Designing a minibinder against a Flavobacterium OmpA family protein

The target is an OmpA family protein from an unclassified Flavobacterium, possibly a single domain of it.

Target sequence: KIIYFDLDKSFIRPDDALELVKIVDVMEQNPTMEIDVRSHTDCRQTAAYNAALSDRRAKSTMAWLISKGIAKNRLTGKGYGESQLVNDCGCEPTNQSNCSEEQHQANRRSEFIITKL

Starting binder sequence: GIRPLRRKAERFARELKKSMNASIEVRYNQIIISADTEEDEIKLREAYAAYLDYIAAFDAEAKARGINMDMFFEEDDNGIVRLIIEFSEEDVQ

In silico complex, binder last:
């Protein structure tokens, strides 16, 4: 499952907390499961800004899971900045984007990858 | 401006301090809440998760003033967990 973020924000949206509950449920049902959180931005800031913002998104996502009782050692996570877009909405070479806000929203996200069962 | 929002964030931080051991640092554009112990780290994370609706409403207030607000966790080099409330002028357009 994927959760999403508002522009320039790294805090969890209330609606996305409902999706995070499902991840907690799955991890509680599978006590040896470990998850890697991979977090991303759209392209509309510098690479350095987006690296930091995406790292904050990963930490916010993990903090929420930890707050619900998931052990820290079951979680890893990092930001990928704008390096892993899900669509053709890159800003290079001109540092501009032709995409709609909805298309950029698809990139402001955290993904959950199972690394151990 | 940032100052009224920063005062609101400081009041929120002081309210949290009633239920945990934490220190509060006020900077021009940030309120930094540092947990004293691992037990207090847990309480900070629980507060963050419990207050998502409040955070969203606070963000809406900031946007109405043309101010970007974000809230996030950091760890320093000594492993101290901090919750940071940060404000900046929005680049609208």
């Amino acid at each position: 499952k994927i959760i999403y973020f508002d522009l320039d924000k790294s805090f969890i949206r209330p609606d996305d907390a409902l999706e995070l509950v499902k991840i907690v449920d799955v991890m509680e049902q599978n006590p040896t499961m470990e998850i890697d959180v991979r977090s991303h931005t759209d392209c509309r800031q510098t690479a350095a800004y987006n690296a930091a913002l995406s790292d904050r998104r990963a930490k916010s996502t993990m903090a929420w899971l930890i707050s619900k009782g998931i052990a820290k050692n079951r979680l890893t996570g990092k930001g990928y900045g704008e390096s892993q877009l899900v669509n053709d909405c890159g800003c290079e070479p001109t540092n501009q984007s032709n995409c709609s806000e909805e298309q950029h929203q698809a990139n402001r996200r955290s993904e959950f990858i199972i690394t151990k069962l | 401006g940032i100052r009224p929002l920063r005062r609101k964030a400081e009041r929120f931080a002081r309210e949290l301090k009633k239920s945990m051991n934490a220190s509060i640092e006020v900077r021009y554009n940030q309120i930094i809440i540092s947990a004293d112990t691992e037990e207090d780290e847990i309480k900070l994370r629980e507060a963050y998760a419990a207050y998502l609706d409040y955070i969203a409403a606070f963000d809406a207030e900031a946007k109405a003033r043309g101010i970007n607000m974000d809230m996030f966790f950091e760890e320093d080099d000594n492993g101290i967990v901090r919750l940071i409330i940060e404000f900046s002028e929005e680049d609208v357009q």

Every structure and effect described here is a computed prediction, and none has been confirmed by experiment.

1. If we introduce I31V, E46Q, D53E and D59S, the prediction is far looser binding. In the parent sequence, binder Ile31 in strand 2 has no lasting target contact. On binder helix 2, Glu46 rests against target Ser67, Asp53 against target Pro14, and Asp59 pairs with target Lys9 while touching Phe11. The variant cannot be placed reliably on the target, so the loss cannot be traced to any one replacement. The starting design remains the parent.

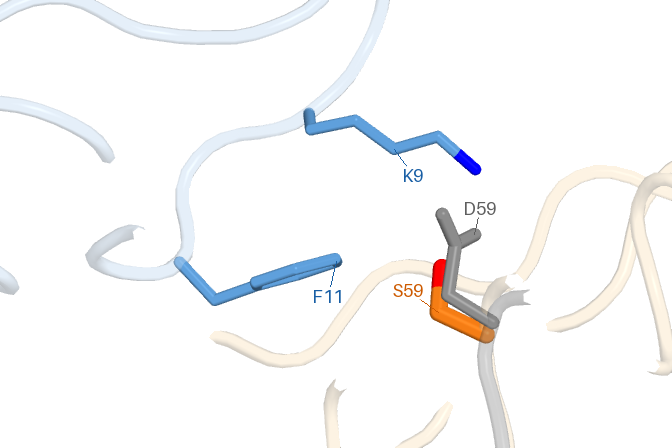
D59S near target Lys9 and Phe11, overlaid on the parent's pose, with the old side chain gray, the new one orange and target residues blue. The close-ups each come from a single predicted structure, whose polar contacts are dashed; the text goes by what most predictions agree on, which may be fewer bonds.

2. The Y48W, A56K variant looks, in the model, like a better binder than the parent sequence. Both positions lie on helix 2. Binder Tyr48 lies against target Phe11 and Ile12 and hydrogen bonds to the Ile12 backbone. Trp48 gives up that bond and the Phe11 contact, but spans target Ile12, Ser60, Ala63 and Trp64. Its larger ring plausibly covers this mostly nonpolar patch more fully. Binder Lys56 touches target Pro14, as the alanine did. Elsewhere, binder Gln93 reaches target Arg44, and binder Ala49 eases away from target Trp64. Both replacements are carried forward.

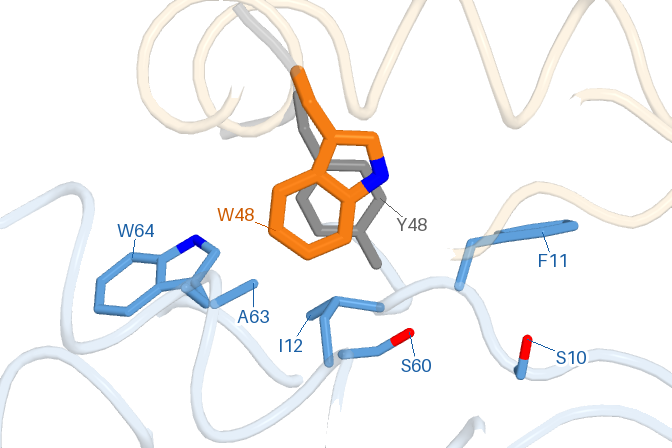
Y48W with target Ser10, Phe11, Ile12, Ser60, Ala63 and Trp64.

3. For variant R45M, predicted target affinity is higher than the parent's. Binder Arg45, on helix 2, contacts target Ala63, Ile66 and Ser67, but brings its positive charge close to target Lys72. Met45 keeps the Ala63 and Ile66 contacts with a flexible, uncharged side chain, so relief of repulsion is a likely reason for the gain. Binder Met71 also gains a backbone hydrogen bond to target Ser10, while the Gln93 contact disappears. R45M joins the parent sequence.

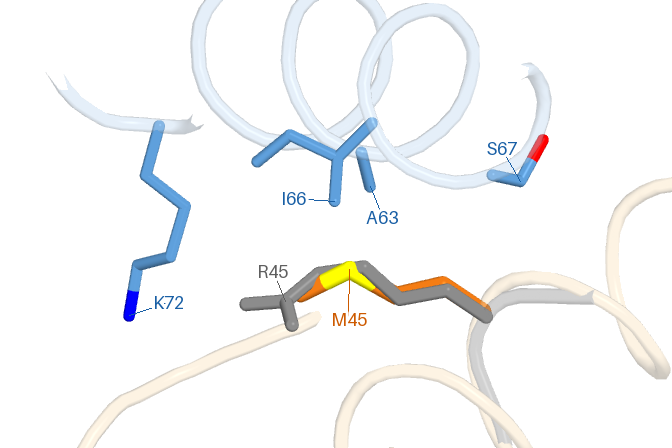
R45M with target Ala63, Ile66, Ser67 and Lys72.

4. The binder is altered by D53L and F73Y, and its predicted grip on the target is greatly loosened. Binder Leu53 still touches target Pro14, and Tyr73, in strand 3, still touches target Ala63. However, binder Trp48 trades target Ile12 and Trp64 for Phe11. The added hydroxyl at 73 may sit poorly on a nonpolar surface and disturb the nearby tryptophan, though D53L could also be responsible. Neither is kept.

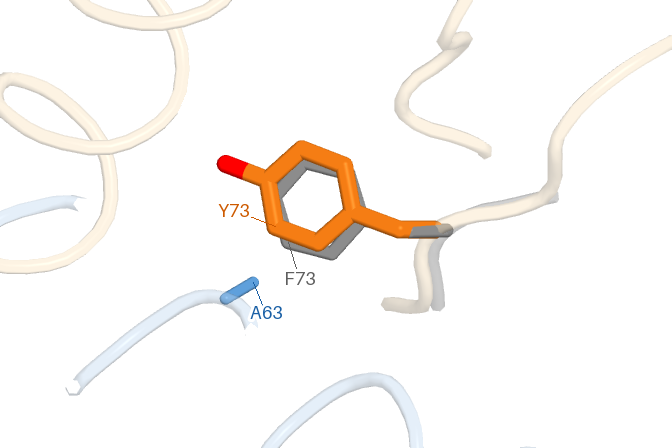
F73Y beside target Ala63.

5. D59S likely leaves complex formation about unaffected. Binder Asp59 forms a salt bridge with target Lys9, but also sits near the negative target Asp6. Serine removes both the attraction and the repulsion, which may roughly cancel, and keeps the contact with target Phe11. Binder Asn68 gains a hydrogen bond to the target Asp8 backbone, while binder Met69 loses its bond to Lys9. The parent sequence keeps Asp59.

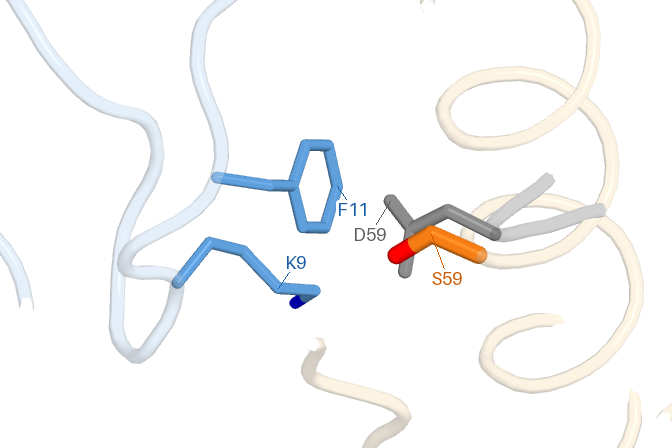
D59S with target Lys9 and Phe11.

6. The combination E46I, K56M, M69Y and M71R appears strongly detrimental to predicted binding. In the parent, binder Glu46 and Lys56 touch target Ser67 and Pro14. Binder Met69 and Met71, in strand 3, hydrogen bond through their backbones to the target loop at Lys9 and Ser10. Bulkier or charged side chains might unsettle that pairing, but the model finds no dependable arrangement in which to check. The variant is dropped.

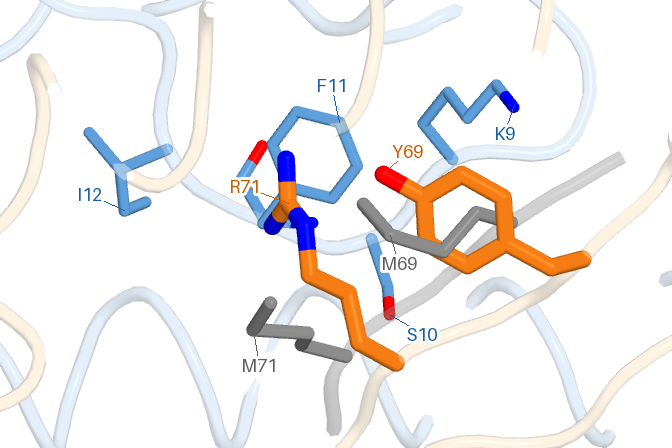
M71R and M69Y, overlaid on the parent's pose, with target Lys9, Ser10, Phe11 and Ile12.

7. If we introduce R6I, W48Y, Y54F and M69V, we see looser binding in the model. Binder positions 6, on helix 1, and 54, on helix 2, make no persistent target contact before or after. Binder Val69 preserves the backbone bond to target Lys9, although Met71 loses its bond to Ser10. Tyr48 returns to its earlier contacts with target Phe11 and Ile12, abandoning Ser60, Ala63 and Trp64. This agrees with variant 2 in suggesting that tryptophan suits the site better, though neither variant isolates it. The parent is unchanged.

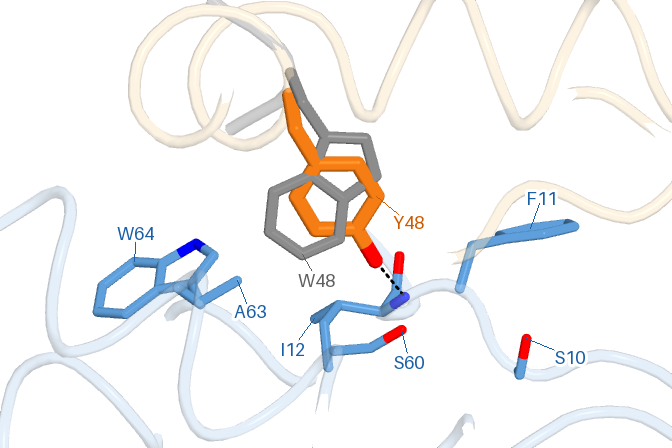
W48Y with target Ser10, Phe11, Ile12, Ser60, Ala63 and Trp64.

8. The E41K, E46Q, N68P, M69Y variant looks like a much worse binder than the parent sequence in the prediction. No trustworthy complex emerges, but the parent suggests possible causes. Binder Glu41, on helix 2, forms a salt bridge with target Lys72, which a lysine would repel. Binder Asn68, in strand 3, hydrogen bonds to target Lys9, and proline lacks its polar side chain and constrains the backbone. The other replacements alter residues that meet target Ser67 and Lys9. None is retained.

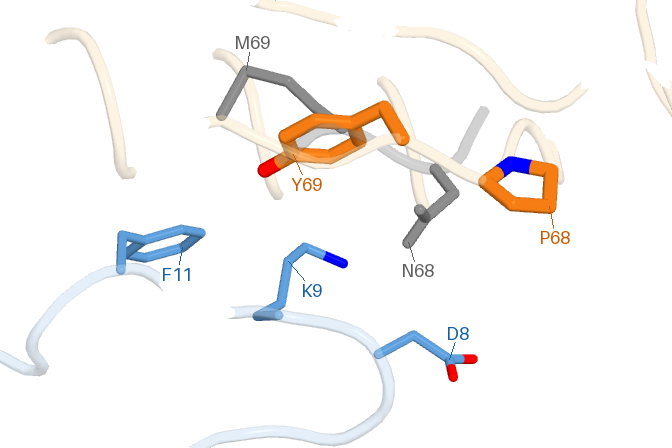
M69Y and N68P with target Asp8, Lys9 and Phe11.

9. For variant I55L, M69I, F72S, F73Y, computed affinity is far lower than the parent's. In the parent, binder Ile55 on helix 2 leans on target Phe11, Met69 bonds to target Lys9, and Phe72 and Phe73 in strand 3 cover target Arg56 and Ala63. Serine would remove the broad ring that lies against the arginine. The variant's position on the target is too uncertain to confirm this, and it is set aside.

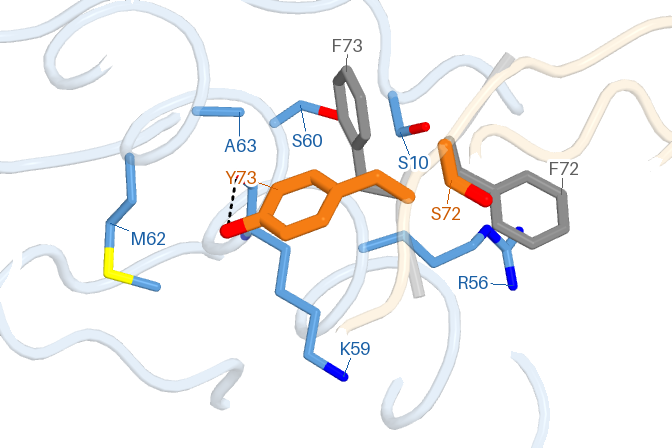
F73Y and F72S with target Ser10, Arg56, Lys59, Ser60, Met62 and Ala63.

10. The binder is altered on helix 2 by M45W and A49K, and its modelled grip is much loosened. Binder Trp45 touches target Ala63 and Ser67 but misses Ile66, which methionine reaches. Binder Ala49 only grazes target Trp64 and Ser67, whereas Lys49 places a positive charge near target Lys68. Binder Glu46, Trp48 and Leu52 lose their respective contacts with target Ser67, Ala63 and Ile12. Added bulk and repulsion may together push the helix out of place. Met45 and Ala49 stay.

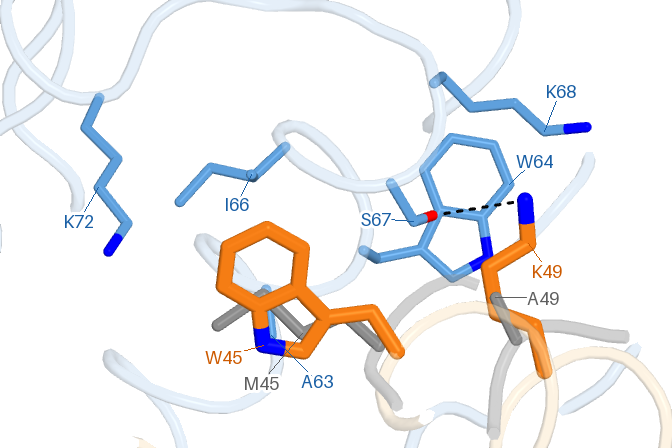
M45W and A49K with target Ala63, Trp64, Ile66, Ser67, Lys68 and Lys72.

11. E41Y with L52I likely disfavors complex formation, according to the model. Binder Tyr41 merely brushes target Lys72, so the glutamate's salt bridge is gone. Further along helix 2, Ile52 keeps the leucine's contacts with target Ile12 and Pro14 and adds Arg13. The lost charge pair is the more evident explanation, although isoleucine's branching might also fit less well. Both are discarded.

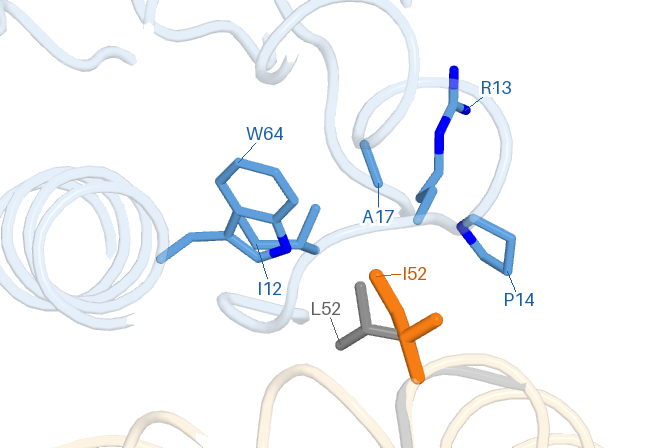
L52I with target Ile12, Arg13, Pro14, Ala17 and Trp64.

12. M71I appears inconsequential for predicted binding. The backbone hydrogen bond from binder Met71 to target Ser10 gives way to faint contacts between Ile71 and target Ser10, Phe11 and Ser60. That bond therefore seems dispensable, at least when another nonpolar side chain fills the position. The parent sequence keeps methionine.

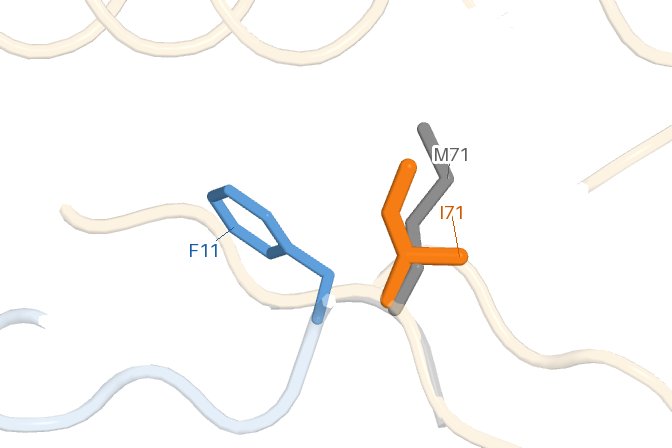
M71I beside target Phe11.

13. If we introduce L5F, D53R, D59S and K63D, the model shows tighter binding. Binder Phe5, on helix 1, stays clear of the target, and Arg53 touches target Pro14 as the aspartate did. On helix 2, binder Lys63 has no stable partner, but Asp63 forms a salt bridge with target Lys9. Binder Ser59 hydrogen bonds to that lysine and still meets Phe11. The negative charge thus moves one helical turn, plausibly keeping the attraction to Lys9 while escaping target Asp6. This could explain why D59S alone changes little, though no replacement here can be credited separately. Binder Trp48 also adds target Phe11, and Asn68 bonds to the target Asp8 backbone. All four replacements enter the parent sequence.

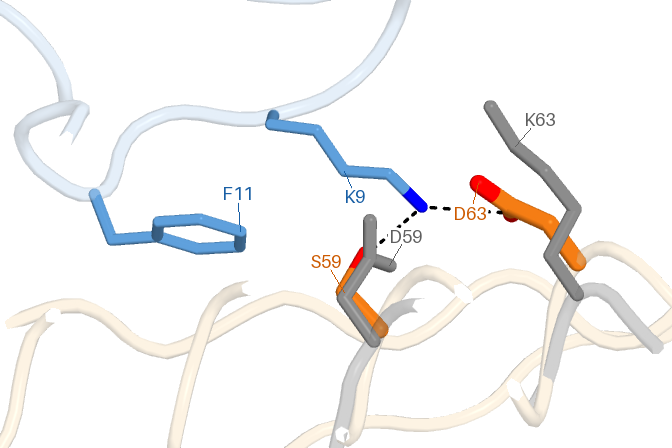
D59S and K63D with target Lys9 and Phe11.

14. The N68V, M69E variant is predicted to be a far worse binder than the parent sequence. In the parent, binder Asn68 hydrogen bonds to target Lys9 and the Asp8 backbone, and Met69 bonds to Lys9 through its own backbone. Valine has no side chain donor or acceptor, and glutamate adds negative charge near a loop that carries aspartates. Either could matter, but no credible bound structure is obtained. The parent stands.

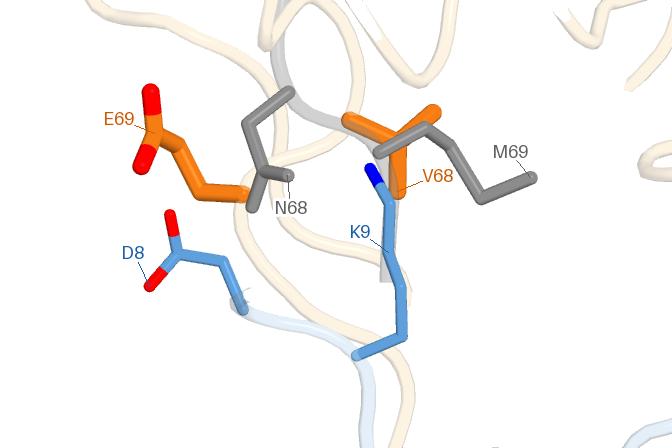
N68V and M69E, overlaid on the parent's pose, with target Asp8 and Lys9.

15. For variant M71Y, F72D, expected affinity is much lower than the parent's. These replacements alter strand 3 where it meets target Ser10 and Arg56. Aspartate might in principle pair with the arginine, but it gives up the flat surface of binder Phe72, while tyrosine adds bulk next door. The model does not settle on a complex, so these remain conjectures. Neither replacement is adopted.

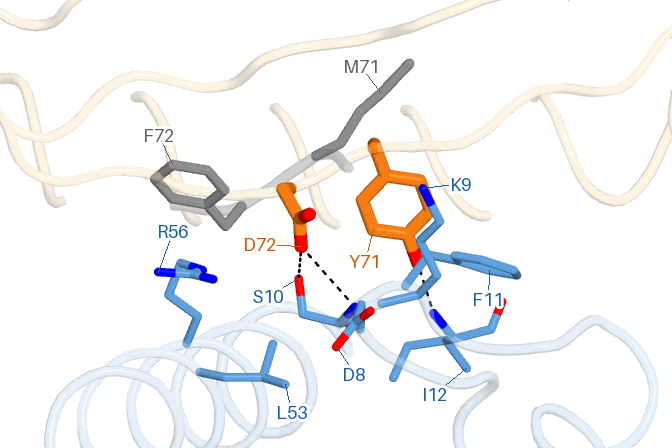
F72D and M71Y with target Asp8, Lys9, Ser10, Phe11, Ile12, Leu53 and Arg56.

16. The binder is altered by A49L and R53M, and its computed grip is sharply loosened. Binder Leu49 now presses on target Trp64 and Lys68, Met53 still touches target Pro14, and binder Asp70 gains a salt bridge with target Arg56. Yet binder Glu46, Leu52 and Met71 lose their respective contacts with target Ser67, Pro14 and Ser10. As in variant 10, a larger residue at 49 may wedge helix 2 away, although losing the charge at 53 could contribute. The variant is not kept.

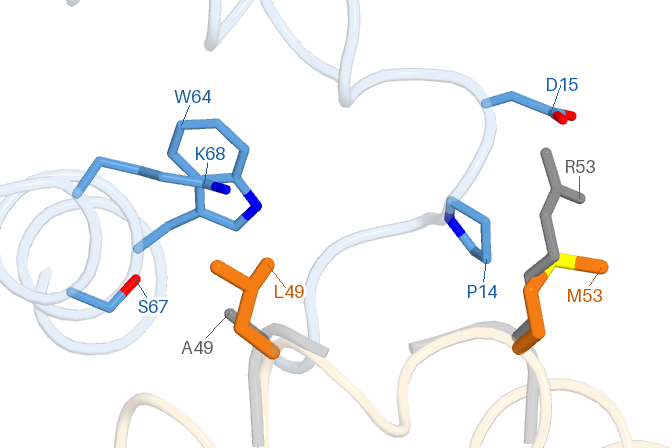
A49L and R53M with target Pro14, Asp15, Trp64, Ser67 and Lys68.

17. M69E with F72D likely disfavors complex formation strongly, and the model gives no reliable placement. Strand 3 gains acidic side chains where binder Met69 bonds to target Lys9 and Phe72 lies against target Arg56. Each replacement has also appeared in another poorly predicted variant, but never alone. Simply setting negative charges opposite these positive residues does not seem sufficient. The parent is retained.

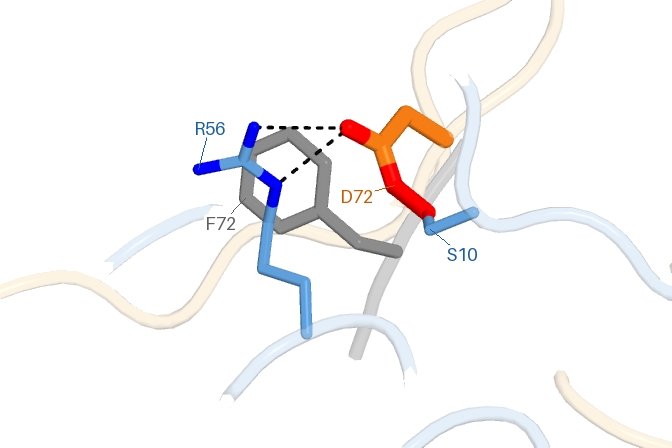
F72D with target Ser10 and Arg56.

The best design overall is variant 13, which carries L5F, R45M, Y48W, D53R, A56K, D59S and K63D. Its interface is modelled with confidence, and it is predicted to bind far better than the starting design.

Final binder sequence: GIRPFRRKAERFARELKKSMNASIEVRYNQIIISADTEEDEIKLMEAWAAYLRYIKAFSAEADARGINMDMFFEEDDNGIVRLIIEFSEEDVQ

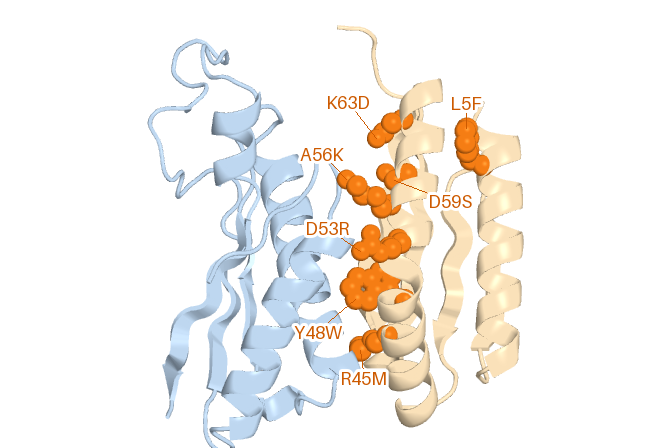
The whole final complex, with the target pale blue, the binder pale orange and side chains that differ from the start as orange spheres.

The predictions favor a binder whose helix 2 lays nonpolar side chains across the target: flexible Met45 on target Ala63 and Ile66, broad Trp48 between target Ile12 and Trp64, Leu52 on target Ile12 and Pro14, and Ile55 on target Phe11. Binder position 49 seems best left small. Matched charges flank this core, with binder Glu41 pairing with target Lys72, binder Lys56 with target Asp6, and binder Asp63 with target Lys9, supported by a neutral Ser59.

On strand 3, the predictions favor polar Asn68 and Asp70 hydrogen bonding to the target loop from Asp8 to Ser10, methionine at 69, methionine or isoleucine at 71, and phenylalanines at 72 and 73 against target Arg56 and Ala63. They disfavor positive charge near target Lys68 or Lys72, extra bulk at binder positions 45 and 49, and acidic residues at 69 and 72. Most of these preferences come from combined replacements, and the clearest single lesson is that uncharged methionine is favored over arginine at binder position 45.